Client: The target is dual specificity protein phosphatase 23: MPPVPPHNFSWVEPDLLAGMALPRLPAHYQYLYENGIRHLVTLTEHKPPYHDTCPGITFHRIRIQDFCPPSLEQIKTFLKIVEDATAKREGVAVHCLHGYGRTGTMLACYLVKSRRITGVDAIHEIRQLRHGSIETTEQEKAVIQFHHHIK

The starting nanobody is: QVQLQESGGGLVQPGGSLRLSCSASGSISGFLLLGWYRQALGKQRELVANIDSRGRTNYIDSVKGRFTISRDNAKNMVYLQMNSLKPEDTAVYFCNADLLLTGDDYKIEQYWGQGTQVTVSS

Co-folded model of the target and the binder:
Amino acid sequence: MPPVPPHNFSWVEPDLLAGMALPRLPAHYQYLYENGIRHLVTLTEHKPPYHDTCPGITFHRIRIQDFCPPSLEQIKTFLKIVEDATAKREGVAVHCLHGYGRTGTMLACYLVKSRRITGVDAIHEIRQLRHGSIETTEQEKAVIQFHHHIK
Amino acid sequence: QVQLQESGGGLVQPGGSLRLSCSASGSISGFLLLGWYRQALGKQRELVANIDSRGRTNYIDSVKGRFTISRDNAKNMVYLQMNSLKPEDTAVYFCNADLLLTGDDYKIEQYWGQGTQVTVSS
């Protein structure tokens, strides 16, 4: 079965961190594995289809209700997963349903910490990298509040 | 359970336009992803364009600026406006839909139309 990129797949950090929409086919997981992804962070209310079909990818679940912001603890959990994976030179993909709201919020929080920029700048940057990222005011506030927390 | 039916294909001269329509037998507001694929003679079926439930669109490079996908949830219709048609666009065009189902895990049901022929020749 040929690998197929998941919808809305793109790298935020080349070979290390990507955002995407819900994976829908076994070929999506094959694409992730063949492109160096060893960790899948699922933000959706339910597990994605075929999530158990690629044993080489470690499945991490951080459930966030659609259109809601992540909690501070959820942000910290996500960043720990990414940091640990990066230390092993292993890629991480993070997804929600469409790859915009919840995914964009977590990716912006990654930029705040990794690039040492403000929440406002991280929101701007992620929206340039992944058009349409971060769908609600409460999600924007979560990024800004995370920056204030670690400042 | 949901049936998709394409229409609007035909023979057109290079530089011409066609509008493909896809009628769904049920509501499309719950579909995760709606799209158009095409298959030229002797080739594999390829994505042309898709549109998600947020209205975000994606196009392959060869059709960007010439083709526009849209959806009308009230009429359960998906459209592909094809402008500046080239002989290379000659193919059978298929409507596709991904329905997201909830159970213990998410499940995807894919639906395909029967296809409509588009022929671009002088």

Consultant: Every structure and binding effect here is a computational prediction, with no experimental measurement behind it.

Client: Numbering each chain sequentially, tell me what the binder mutation L100->F does to affinity.

Consultant: It lowers predicted affinity sharply. L100, in CDR3, rests against target L97, and the mutant has no reliable bound pose. Phenylalanine is also hydrophobic, so its larger, rigid ring may be what fits badly.

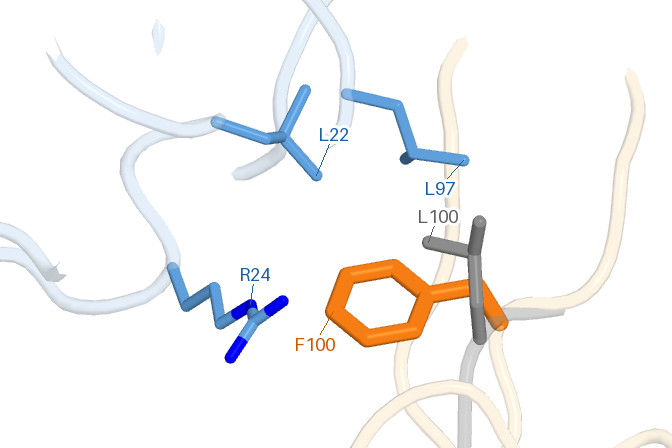
L100->F near target L22, R24 and L97, with the old side chain gray, the new one orange and target residues blue. Each close-up shows one of several predicted models, with close polar atoms joined by dashes; some don't hold up in repeat predictions, and the text doesn't count them.

Client: Would the binder bind better or worse after L32->A?

Consultant: Far worse, by prediction. L32, in CDR1, lies against target R24 and L97. With alanine, the binder cannot be placed with confidence; a methyl group is probably too small to cover that surface.

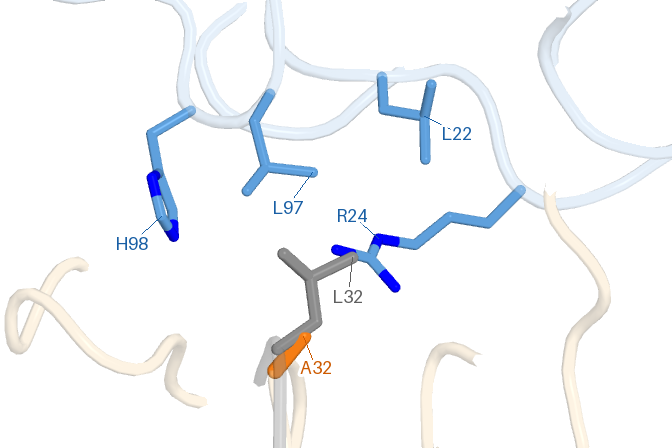
L32->A beside target L22, R24, L97 and H98.

Client: Is the interaction likely to be reinforced by D52->Q?

Consultant: No, it is predicted to be badly undermined. D52, in CDR2, only grazes target H7, H98 and Y100, yet the mutant has no convincing pose. Such light contacts don't explain the loss, though added length or lost charge could matter.

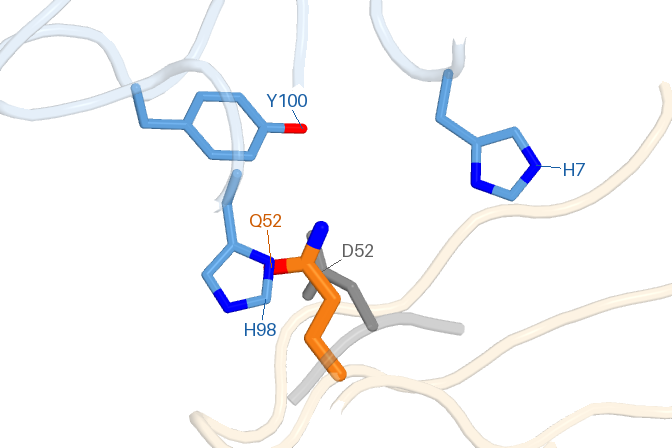
D52->Q beside target H7, H98 and Y100.

Client: Does Y106->V sacrifice binding strength?

Consultant: Yes, a great deal of predicted strength. Y106, in CDR3, nestles among target L22, T44, H46 and P49, hydrogen-bonds to E45 and pairs backbones with K47. The mutant's placement is uncertain, plausibly because valine offers neither the broad ring nor the hydroxyl.

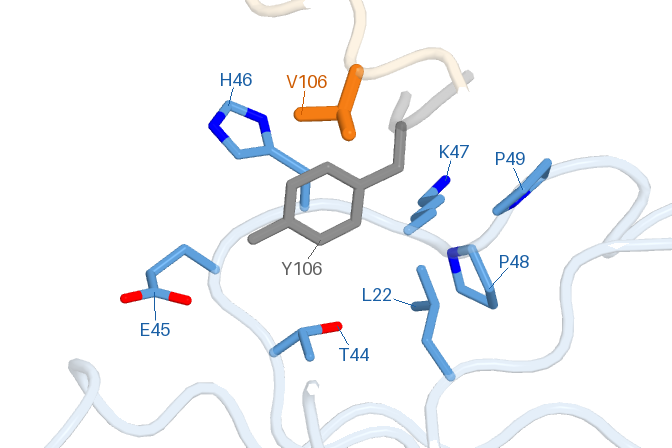
Y106->V laid onto the earlier design's pose, near target L22 and T44 through P49.

Client: Tighter or looser binding after L33->N?

Consultant: Looser, as modelled. L33, in CDR1, leans on target H7, whereas asparagine only brushes H7 and R24. A polar amide seems a poor substitute for leucine's nonpolar contact with the histidine ring.

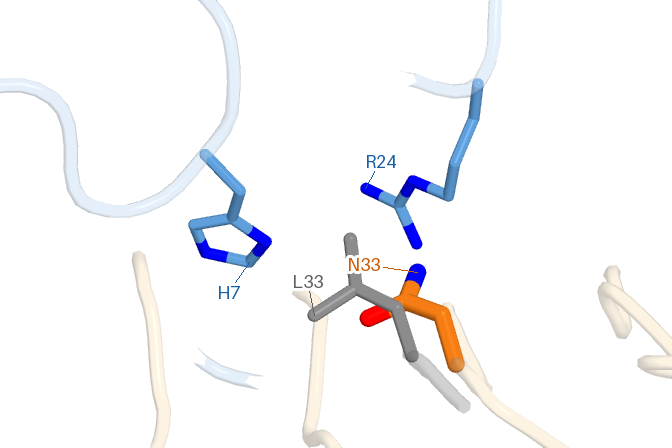
L33->N beside target H7 and R24.

Client: Does D104->N make this binder stickier?

Consultant: No, it is predicted to be about equally sticky. D104, in CDR3, hardly meets target H46. The mutant adds a backbone hydrogen bond there without evident benefit, and the charge appears dispensable. The starting design remains the incumbent.

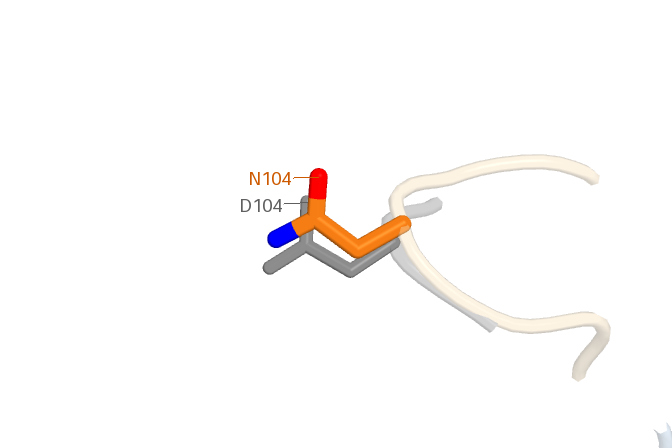
D104->N, with no target residue close enough to be drawn.

Client: Tell me what D52->G with T102->A does to affinity.

Consultant: The pair greatly lowers computed affinity, leaving no dependable pose. It removes both the aspartate near target H7, H98 and Y100 and the CDR3 threonine resting on target H46. Either truncation, or both, could be responsible.

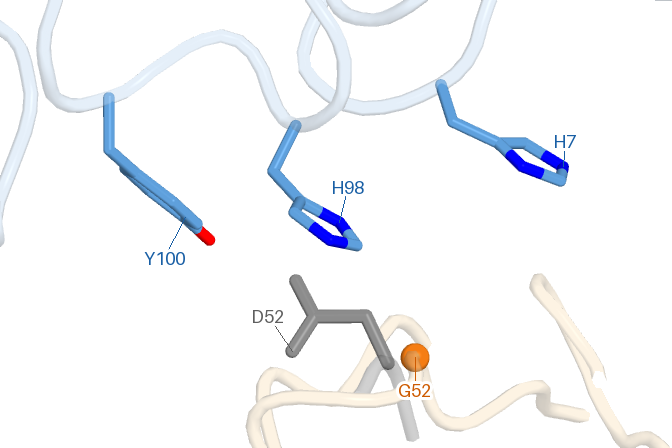
D52->G beside target H7, H98 and Y100.

Client: Would it bind better or worse after D52->E with Y106->L?

Consultant: Much worse, the prediction says, and the pose is unresolved. Glutamate keeps the charge near target H7 but reaches farther, while leucine lacks the ring that sits among target L22, T44, H46 and P49. Their effects can't be separated.

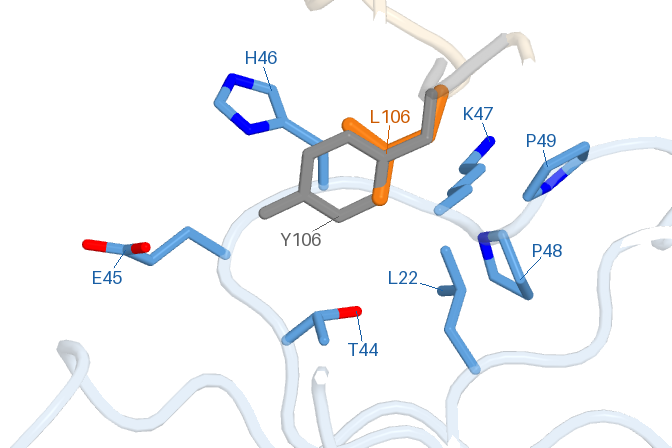
Y106->L beside target L22 and T44 through P49.

Client: Is the interaction likely to be reinforced by L32->F with N58->M?

Consultant: Yes, reinforcement is predicted, and this mutant becomes the incumbent. F32 keeps leucine's contacts with target R24 and L97 and adds H98. In CDR2, N58 only skims target H7, while M58 settles against P5 and H7. Both plausibly bury more surface, so neither gets sole credit.

Elsewhere, binder L33 gains contact with target R24, and framework residues Y37 and Q44 reach target M1. Binder S53 loses its hydrogen bond to target H98, and binder R54 its packing against F67 and H98.

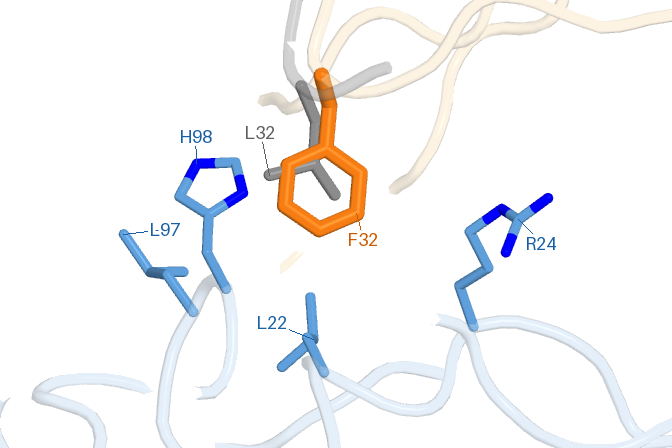
L32->F beside target L22, R24, L97 and H98.

Client: Does F32->W sacrifice binding strength?

Consultant: Yes, the computed loss is large. Tryptophan retains target R24, L97 and H98, adding contact with L22 and a hydrogen bond to H98. Binder Y37 and R54 lose packing on target M1 and E135, respectively. The local contacts don't explain the drop; perhaps the bulkier ring shifts the binder.

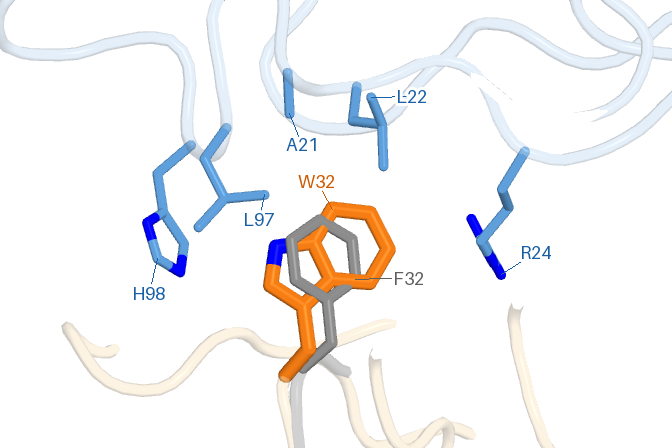
F32->W beside target A21, L22, R24, L97 and H98.

Client: Tighter or looser after D52->N?

Consultant: Looser, by prediction. In the incumbent, D52 hydrogen-bonds to target H7 and Y100. Asparagine still touches H7 but makes neither bond, although binder N50 picks up a bond to H7. Since the shape barely changes, the carboxylate itself seems to matter.

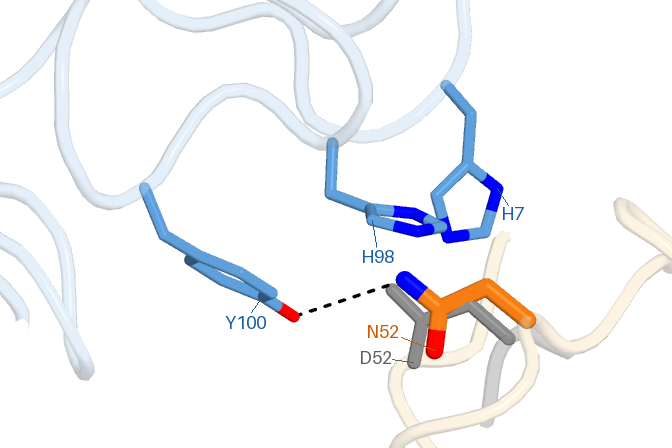
D52->N beside target H7, H98 and Y100.

Client: Does Y106->V make this incumbent stickier?

Consultant: No, far less sticky, as modelled. Valine keeps the backbone pairing with target K47 and still meets L22, H46 and P49, but loses T44, L97 and the hydrogen bond to E45. Tyrosine's reach apparently supplies what the backbone cannot.

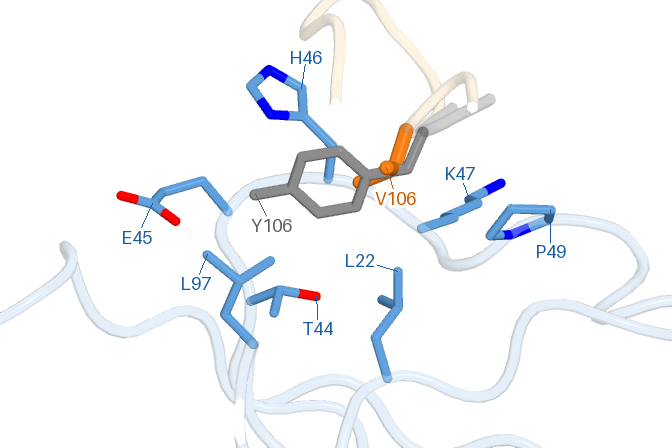
Y106->V beside target L22, T44 through K47, P49 and L97.

Client: Tell me what D52->S with T102->V does to affinity.

Consultant: Expected affinity falls steeply. Serine scarcely reaches target H7 and loses the hydrogen bonds to H7 and Y100, while valine preserves threonine's contact with target H46. That points toward position 52, though the double mutant can't establish it.

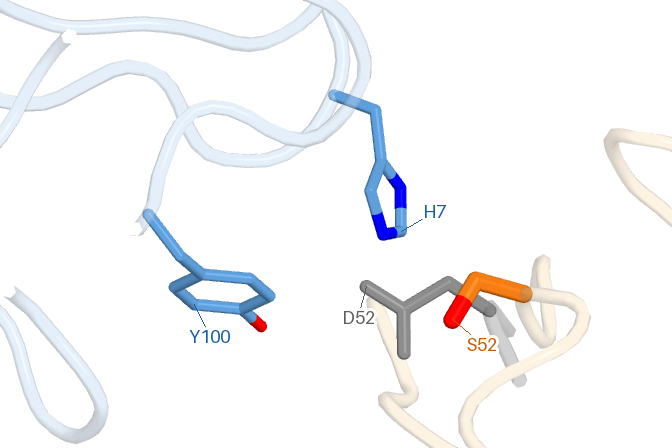
D52->S beside target H7 and Y100.

Client: Would it bind better or worse after D104->G?

Consultant: Neither; predicted binding is similar, and the incumbent stays. D104 only skirts target H46 and K47. Glycine gains a backbone hydrogen bond to H46 as binder G103 loses its own, and binder D105 loses its bond to target H51. The side chain at 104 seems to contribute little.

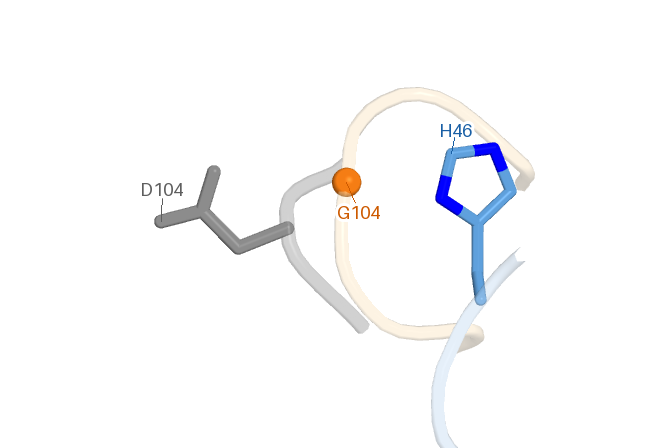
D104->G beside target H46.

Client: Is the interaction likely to be reinforced by F32->N with L33->E?

Consultant: No, the model has it severely undermined. Glutamate keeps leucine's packing against target H7 and R24, adding a hydrogen bond to H7 and a salt bridge with R24. Asparagine, however, loses phenylalanine's hold on R24 and barely reaches target L97 and H98. The new polar bonds may not repay the lost packing and the cost of shedding water.

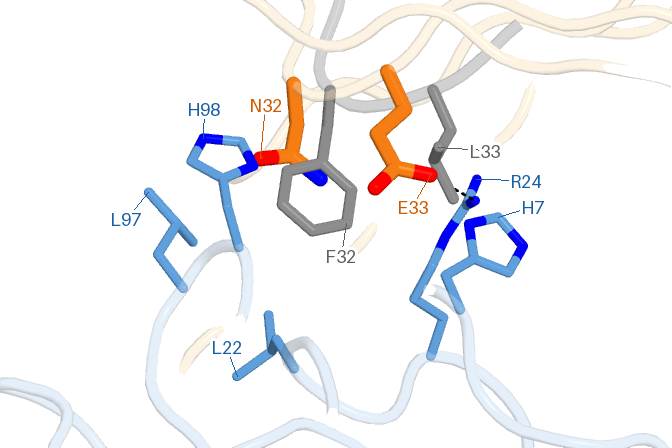
F32->N and L33->E beside target H7, L22, R24, L97 and H98.

Client: Does N50->K sacrifice binding strength?

Consultant: Yes, predicted strength drops. N50, in CDR2, makes only glancing contact with target H7 and R24. Lysine puts a positive charge close to that arginine, probably causing repulsion, and framework contacts with target M1 and V4 disappear.

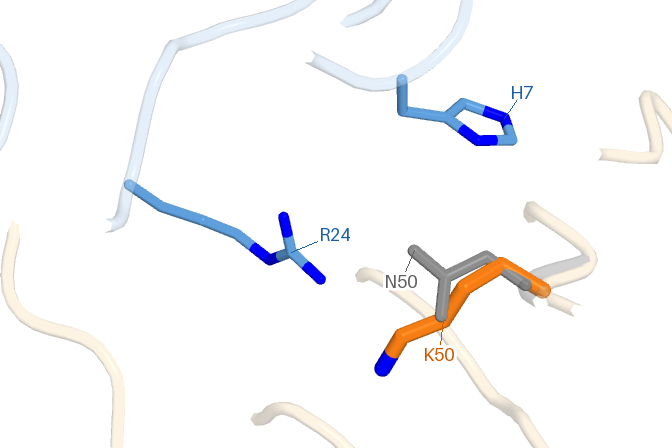
N50->K beside target H7 and R24.

Client: Tighter or looser after N50->T?

Consultant: Tighter, as computed, making this the incumbent. Threonine hydrogen-bonds to target H7, which asparagine only grazed. Binder D52 also gains packing on target Y100, and binder L100 on target L97. A compact, neutral hydroxyl seems to suit H7 without repelling R24.

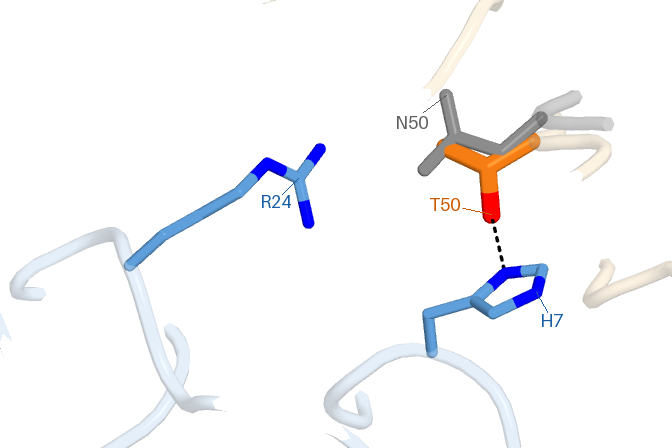
N50->T beside target H7 and R24.

Client: Does R56->G make this binder stickier?

Consultant: Yes, it is predicted to be stickier, and the mutation is kept. R56, in CDR2, hydrogen-bonds to target N8, makes a backbone bond to H7 and lies against N8 and Y100. Glycine merely brushes H7 and Y100, so the contacts don't explain the gain. It might relax the loop or spare the cost of immobilizing a long side chain.

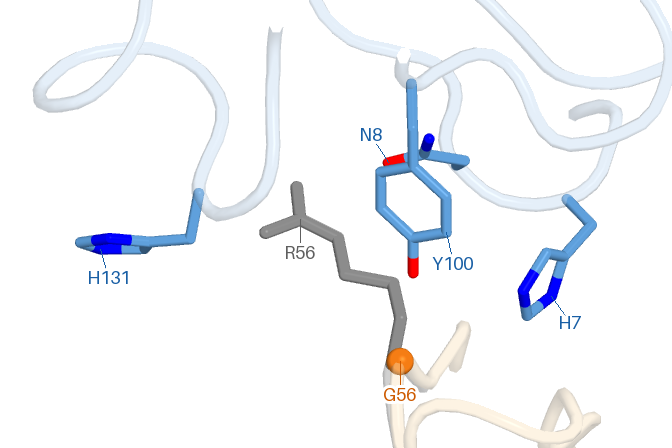
R56->G beside target H7, N8, Y100 and H131.

Client: Which design comes out best overall?

Consultant: The one carrying L32->F, N50->T, R56->G and N58->M, which has a confidently modelled interface and is predicted to bind far better than the start.

Its sequence is: QVQLQESGGGLVQPGGSLRLSCSASGSISGFFLLGWYRQALGKQRELVATIDSRGGTMYIDSVKGRFTISRDNAKNMVYLQMNSLKPEDTAVYFCNADLLLTGDDYKIEQYWGQGTQVTVSS

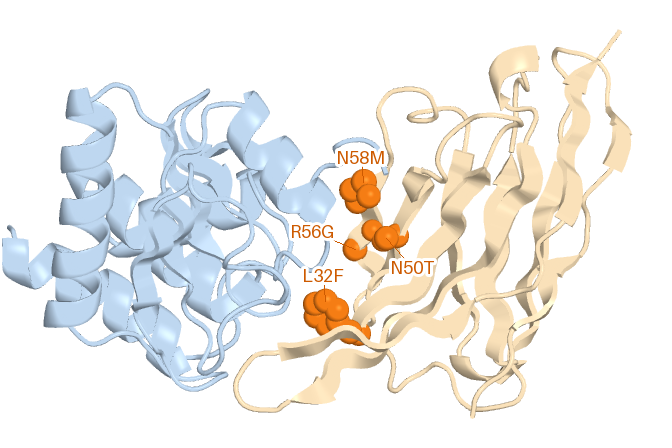
The whole final complex, with the target pale blue, the binder pale orange and side chains that differ from the start as orange spheres.

Client: What does this target want from a binder?

Consultant: The predictions favor well-fitted aromatic rings: phenylalanine at binder position 32, against target L22, R24, L97 and H98, and tyrosine at 106, against the target's T44 to P49 loop. Around target H7, they favor leucine at 33, threonine at 50 and aspartate at 52, which also bonds to target Y100. Glycine is preferred to arginine at 56, while methionine at 58 is supported only together with F32. Binder R54 and D98 form salt bridges with target E135 and R24, respectively, though no mutant tests them.

The predictions argue against shrinking 32 or 106, and against tryptophan at 32, phenylalanine at binder position 100, asparagine at 33, replacing D52 or placing a positive charge at 50 beside target R24. Position 104 appears tolerant. Added contacts alone are a poor guide here, since predicted binding can fall as they appear and rise as they vanish.